# Editing a nanobody against a rhodanese domain-containing protein

The target is a rhodanese domain-containing protein from Obtectomera.

Target sequence: MSILRTIIRKYSKMADPARVVKFYDMLKYIHEPTKVIIDVRNPDEFKEGNIPTSKNIPVGVIREALSMTEEVFKKTYLNEKPLESAEIIFYCKSGKRATVALEHALELGYSKSKVYIGSYDDWSTH

Starting nanobody, numbered sequentially along the chain: EVQLQASGGGLVQPGGSLRLSCAASGITLSKFLNSWYRQAPGKQREVVATISKKGHTYYQDSVEGRFTISRDMAKNTVYLQMNSLKPEDTAVYFCNAIPSYGPGLQYWGQGTQVTVSS

Predicted structure:
């Protein structure tokens, strides 16, 4: 049943509420060195404004980036690759790209990953 | 040239109060996230309180209810009112200003010593 499968896929792409973080969480997390904040927008968007401490890895390359060896990742992004046990918080402009990035991270074993829904649009209003 | 000047530290007895000030020049503080950090001897620097551009606040659990971060926009100054001080609050306190834009664009003030001792 393609209609039922489409409906199931639509709902299965909604972020698990337990993995959704809000502005006040982010206001705390920017101060916590154990939180890895990743902006999955395009680099031009990142340059125009971003959440403090965040790193930019566009959504189209998230699976590749998190599959790299630690050495290649560090040379590519000039940062340490997150451990699989890391709490990664993804954000984008409005949450859609970040939810896709979350799905990739979970498939790769980053089981503590979360998404800031509202993302930069919400952050910038505060 | 951006400058942040922190002041108001000192020696106080347990249960006492202090008000730290951080006056800014070269930037308009209300356009930034403003935070107070502290660093005790041999410890890592830790956040104490943050105020967002629109006035939303965050406090470390150990100081919530005792400390208040605020701003005076006319004086371009951020404050930390510290009440019910405890010996574990002894540290050098630093203010900063964090722009909305990504890492490496922070402004820090000089530290001010707070000592809580009987």
């Amino acid at each position: 049943m393609s209609i039922l499968r489409t409906i199931i896929r639509k709902y299965s792409k909604m972020a698990d509420p337990a993995r959704v973080v809000k502005f006040y969480d982010m206001l705390k997390y920017i101060h916590e060195p154990t939180k890895v904040i990743i902006d999955v927008r395009n680099p031009d968007e990142f340059k125009e404004g971003n959440i403090p401490t965040s790193k930019n890895i566009p959504v189209g390359v998230i699976r590749e980036a998190l599959s790299m060896t630690e050495e290649v990742f560090k040379k590519t992004y000039l940062n340490e690759k997150p451990l699989e046990s890391a709490e990664i918080i993804f954000y984008c402009k409005s949450g859609k790209r970040a939810t896709v990035a979350l799905e990739h991270a979970l498939e790769l074993g980053y089981s503590k990953s979360k998404v800031y829904i509202g993302s930069y649009d919400d952050w910038s209003t505060h | 040239e951006v400058q942040l000047q922190a002041s108001g530290g000192g020696l106080v007895q347990p249960g006492g109060s202090l008000r730290l000030s951080c006056a800014a020049s070269g930037i308009t503080l209300s356009k930034f996230l403003n935070s107070w950090y502290r660093q005790a001897p041999g410890k890592q620097r830790e956040v104490v309180a943050t105020i967002s551009k629109k006035g939303h606040t965050y406090y470390q659990d150990s100081v919530e209810g005792r400390f208040t971060i605020s701003r005076d926009m006319a004086k371009n100054t951020v404050y930390l009112q510290m009440n019910s001080l405890k010996p574990e609050d002894t540290a050098v306190y630093f203010c900063n200003a964090i722009p909305s834009y990504g890492p490496g664009l922070q402004y820090w003030g000089q530290g001010t010593q707070v000592t809580v001792s009987s």

All structures and changes in binding described here are computed predictions, and none has been measured in the laboratory.

## Y58D + P99G

The Y58D + P99G variant is predicted to bind the target more strongly than the starting design, which serves as the initial reference. In the binder's CDR2 loop, Y58 lies against the target's helical residues L27 and K28. Aspartate keeps both contacts and adds a salt bridge to K28, pairing its negative charge with the lysine's positive one. In CDR3, position 99 only grazes target P52, whether it holds proline or glycine.

The salt bridge is a plausible source of the gain, but glycine also frees a backbone that proline constrains, and the two effects cannot be separated. Both edits are carried forward in the new reference.

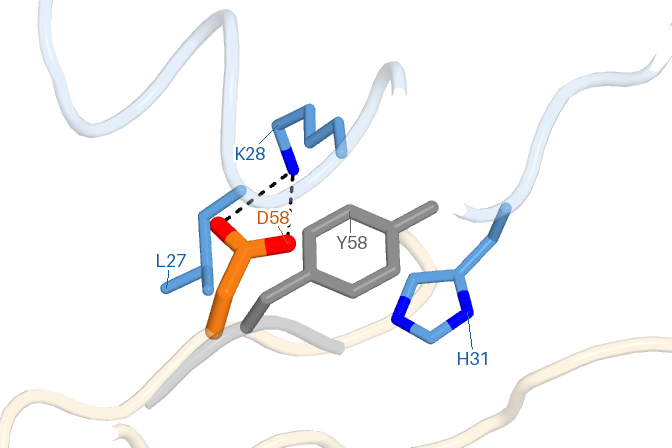
Y58D beside target L27, K28 and H31, with the old side chain in gray, the new one in orange and the target's residues in blue. Throughout, dashed lines are the polar contacts of just the one model drawn; the text goes by what most predictions agree on, which may be fewer bonds.

## T50Y + S100Q

For T50Y + S100Q, the modelled interface binds far worse than that of the reference. Binder T50, in CDR2, rests on target L27 and hydrogen-bonds to target H31, while binder S100, in CDR3, shares a backbone hydrogen bond with target N50. The variant cannot be placed reliably on the target, so its contacts are unknown. Both edits enlarge a small side chain at the interface, which suggests crowding, although either could be responsible. Neither is kept.

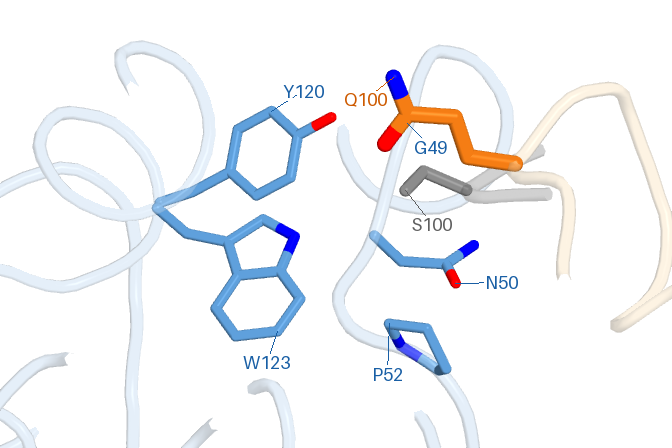
S100Q, with the variant laid onto the earlier design's pose, near target G49, N50, P52, Y120 and W123.

## L33Q

When L33Q is put into the binder, predicted affinity falls far below that of the reference. L33, in CDR1, sits against target L27, I30 and W123, a patch of aliphatic and aromatic side chains well suited to leucine. Glutamine is of similar size but ends in a polar amide, which is costly to bury without hydrogen-bond partners. No dependable pose emerges for the variant, yet this single edit supports the inference that the patch needs a nonpolar partner. Leucine stays.

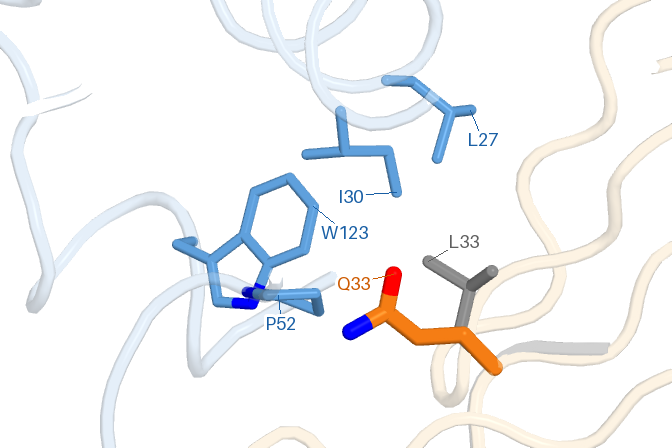
L33Q, superimposed on the earlier design's pose, with target L27, I30, P52 and W123.

## Y59R + S100V

Introduced into the reference, Y59R + S100V is a setback for predicted binding. In CDR2, Y59 brushes target K28, whereas arginine brushes target Y24. At binder position 100, valine gives up the backbone pairing with target N50, instead making a backbone hydrogen bond to target Y120 and leaning on target S124.

The whole binder shifts. Its L33 leaves target W123 for F23 and H126, and its framework residue Y37 gains a hydrogen bond to the backbone of target L27. Target H31 loses both its contact with binder V47 and its hydrogen bond with binder T50. The new contacts apparently fail to repay those lost, and both edits are dropped.

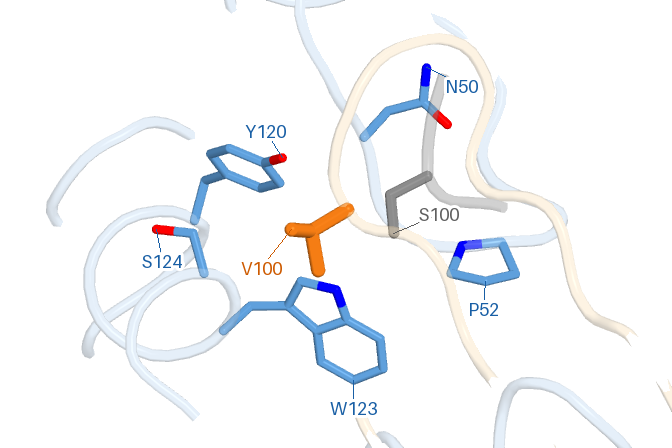
S100V among target N50, P52, Y120, W123 and S124.

## Y59R + G99S

Predicted binding with Y59R + G99S worsens relative to the reference. Arginine again trades a faint contact with target K28 for one with Y24, and binder position 99 moves from the edge of target P52 to the edge of W123. These marginal contacts explain little, but the binder as a whole adopts a different pose. Both variants containing Y59R move and fare worse, which casts suspicion on the arginine without isolating it. The reference is unchanged.

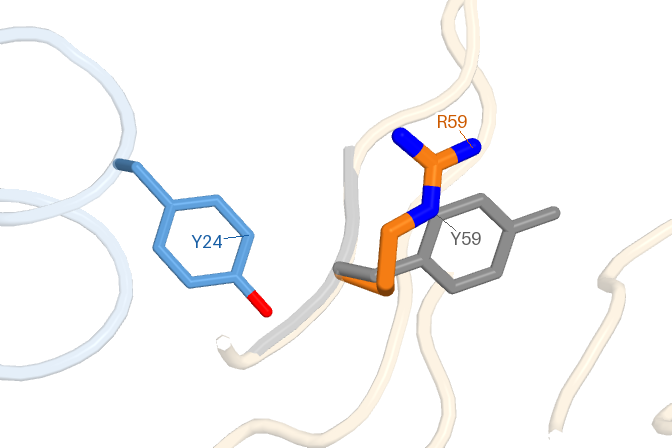
Y59R near target Y24, with the old binder laid onto the new pose.

## S100T

If S100T is made, the reference is expected to remain the better binder. Threonine keeps serine's hydroxyl and adds a methyl group next to the main chain. Here it settles against target W123, and the backbone hydrogen bond to target N50 disappears, while binder K53 gains contact with target H126. Valine branches at the same atom, so one reading is that branched side chains make it harder for this part of CDR3 to sit well against the target loop. Serine is retained.

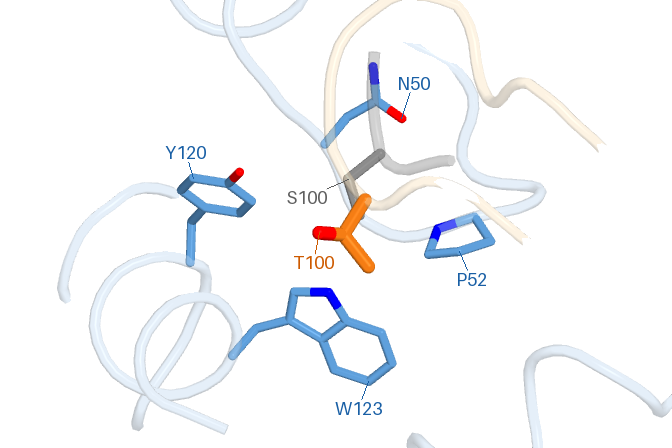
S100T with target N50, P52, Y120 and W123.

## L33R + D58Y

The L33R + D58Y variant is predicted to bind far less strongly than the reference. It has no trustworthy pose, so only the old contacts offer guidance. L33R puts a charge where leucine meets the nonpolar target residues L27, I30 and W123. D58Y restores the starting tyrosine, which cannot form a salt bridge with target K28. The earlier L33Q result makes the loss of leucine a likely contributor, but the share of each edit is unknown. Both are discarded.

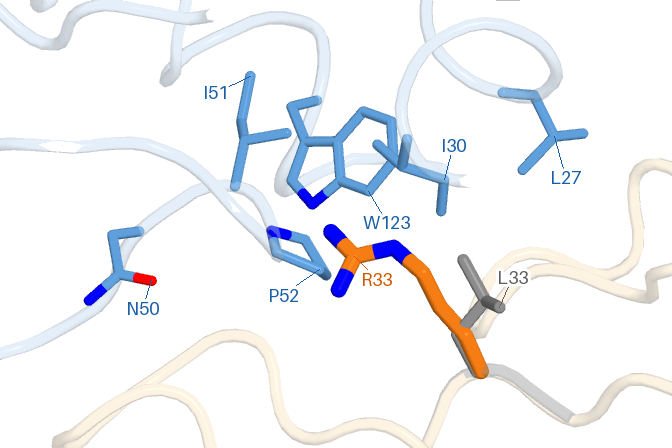
L33R, overlaid on the earlier design's pose, with target L27, I30, N50, I51, P52 and W123.

## I98K

For I98K, the computed interface binds better than that of the reference. This CDR3 position lies against target P52 both before and after the edit, so the contacts do not explain the gain. Lysine's methylene chain can supply nonpolar surface to a proline ring while its charged tip reaches water, which might suit a partly exposed site. Whatever the cause, the improvement belongs to this edit alone, and K98 enters the reference.

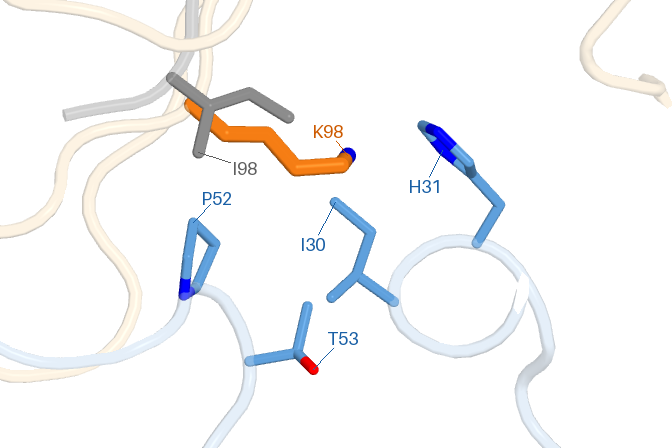
I98K beside target I30, H31, P52 and T53.

## L33F + Y101N

With L33F + Y101N in the binder, predicted affinity drops steeply from that of the reference. Phenylalanine still meets target L27 and W123 but loses leucine's contact with I30. In CDR3, Y101 rests against target E48, whereas the shorter asparagine only skims target E48, G49 and N50.

A flat, rigid ring may fit the nonpolar patch less well than leucine does, in which case shape matters there as well as hydrophobicity. The reduced contact at position 101 could also contribute. Neither edit is adopted.

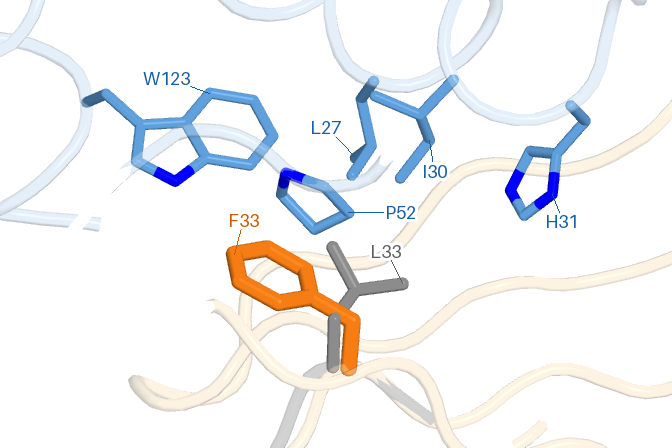
L33F with target L27, I30, H31, P52 and W123.

## K54L + Y101R

Introduced together, K54L + Y101R is a large setback for predicted binding. In the reference, CDR2 residue K54 lies along target T125 and H126 and forms a backbone hydrogen bond with the latter, while binder Y101 contacts target E48. Leucine removes a charge and adds a branch near the end of the target chain. Arginine might seem a natural partner for E48, but the variant's placement is too uncertain to show such a pairing or to reveal which edit does the damage. The reference stands.

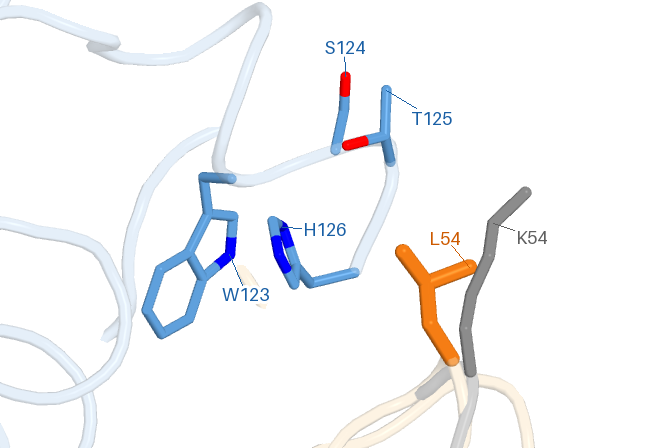
K54L, laid onto the earlier design's pose, near target W123, S124, T125 and H126.

## S100T + G102A

Modelled binding with S100T + G102A worsens against the reference. There, binder S100 hydrogen-bonds to the backbone of target N50 through both its main chain and its side chain. Threonine keeps the main-chain bond this time, loses the other and contacts target P52. Further along CDR3, G102 lightly touches target F46 and N50, and alanine grazes only N50.

The result agrees with S100T alone, although it suggests that a broken main-chain bond is not the whole explanation for threonine's cost. Alanine may also restrict the loop. Both edits are set aside.

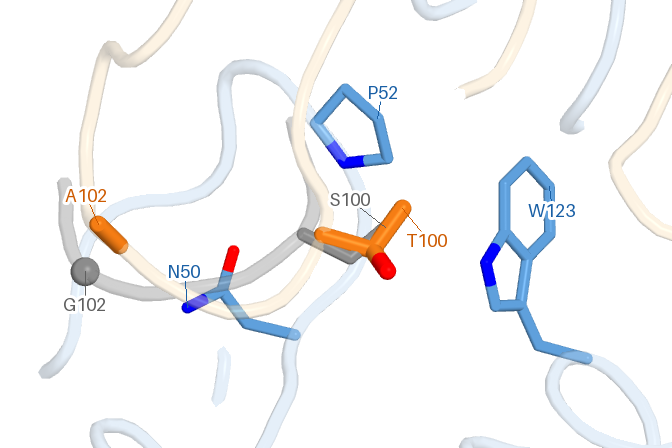
S100T + G102A near target N50, P52 and W123.

## H56T + Y101T

If H56T + Y101T goes ahead, the reference is predicted to be outperformed. In CDR2, threonine preserves histidine's contacts with target F23, Y24 and H126, including a hydrogen bond to the H126 backbone. T101 exchanges tyrosine's contact with target E48 for glancing ones along target K47 to N50.

Elsewhere, binder K54 gains a hydrogen bond to the backbone of target S124, and binder D58 reaches target Y24. Binder S100 meets target P52 but loses its side-chain bond to N50, which therefore appears dispensable. The smaller residues may let their neighbours settle more closely, though neither edit can be credited alone. Both pass into the reference.

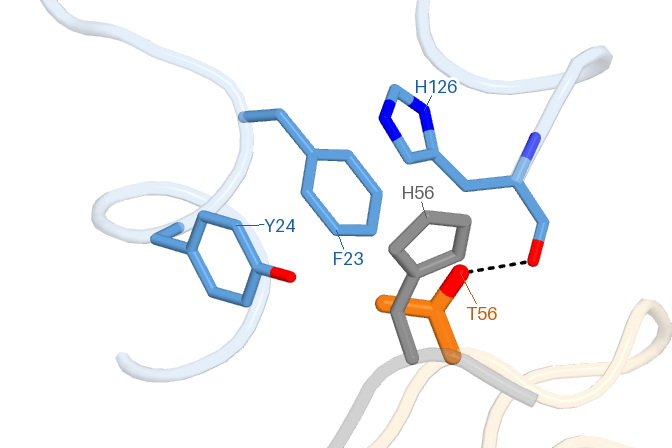
H56T beside target F23, Y24 and H126.

## N34V + S52M

The N34V + S52M variant is computed to bind more strongly than the reference. In CDR2, S52 offers a hydrogen bond to the backbone of target H126. Methionine gives this up, but its long, flexible, nonpolar side chain reaches target F23, L27, W123 and H126. Binder T56 gains hydrogen bonds to the backbone and side chain of target H126, while binder T50 loses contact with target L27.

Fuller coverage of the hydrophobic patch is a reasonable explanation. Position 34, in CDR1, makes no consistent target contact with either residue, but an indirect effect remains possible. Both edits are carried forward.

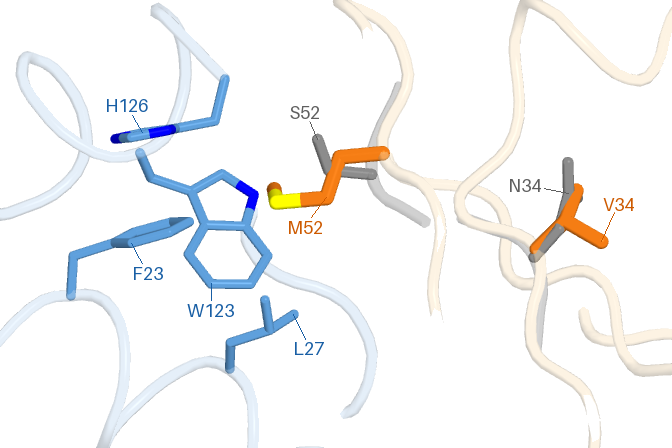
S52M + N34V with target F23, L27, W123 and H126.

## T56V + K98I

For T56V + K98I, the predicted interface binds far worse than that of the reference. Valine has nearly the shape of threonine and still touches target F23, Y24 and H126, but it lacks the hydroxyl. All hydrogen bonding between position 56 and target H126 vanishes, as does binder K54's backbone bond to that residue. Isoleucine at 98 keeps target P52 but loses the contact lysine now makes with target T53. Binder S100 gains a backbone hydrogen bond to target N50.

The lost polar network probably matters, but K98I also reverses an earlier gain, so valine cannot take all the blame. The reference is kept.

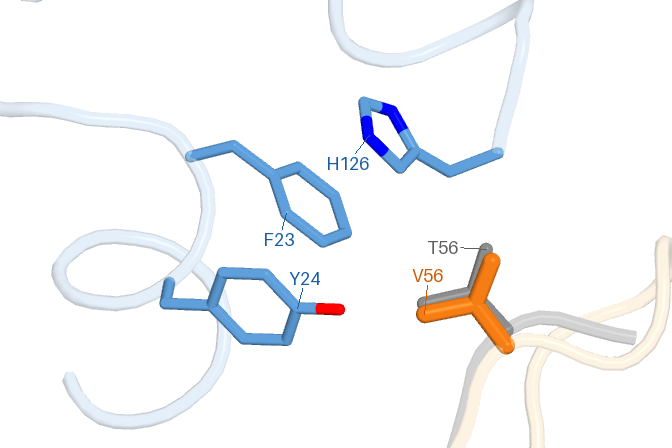
T56V next to target F23, Y24 and H126.

## M52V + G99Y

When M52V + G99Y is put into the binder, expected affinity falls below that of the reference. Valine retains target L27 and H126 but no longer reaches F23 or W123. Tyrosine at 99, like glycine, scarcely meets target P52, and binder T101 gains contact with target E48. The pattern suggests that position 52 needs length as well as nonpolar character, although losing glycine's flexibility may also carry a cost. Neither edit is retained.

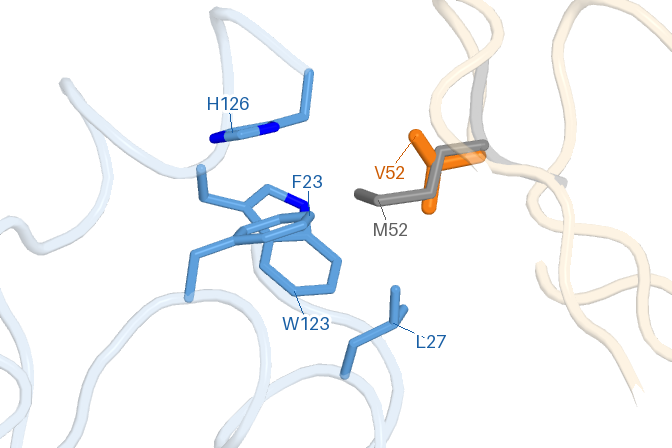
M52V among target F23, L27, W123 and H126.

## N34V + S52M + H56T + Y58D + I98K + P99G + Y101T

The best design overall is the reference established by N34V + S52M. It is predicted to bind far better than the starting nanobody, and its interface is modelled with confidence.

Final sequence: EVQLQASGGGLVQPGGSLRLSCAASGITLSKFLVSWYRQAPGKQREVVATIMKKGTTDYQDSVEGRFTISRDMAKNTVYLQMNSLKPEDTAVYFCNAKGSTGPGLQYWGQGTQVTVSS

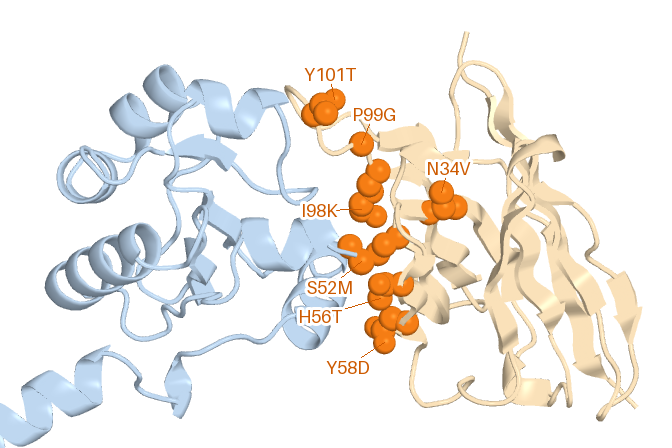
The whole final complex, with the target in pale blue, the binder in pale orange and the side chains that differ from the start as orange spheres.

The predictions favor a binder that covers the target's hydrophobic F23, L27, I30 and W123, using leucine at position 33 and a long nonpolar side chain such as methionine at 52. Around this patch they favor polar partners. Binder T56 and K54 hydrogen-bond to the end of the target chain, the acidic D58 pairs with target K28, and the backbone of binder Y59 bonds to the same lysine. Binder Y37, V47 and T50 engage target H31. In CDR3, the preferred arrangement places lysine at 98 against target P52 and T53, while the small S100 and G102 bring their backbones to target N50 and K47.

The predictions argue most directly against a polar residue at binder position 33, threonine at 100 and a return to isoleucine at 98. Paired edits suggest, less firmly, avoiding aromatic bulk at 33 or 50, a short side chain at 52, leucine at 54, valine at 56 and arginine at 59.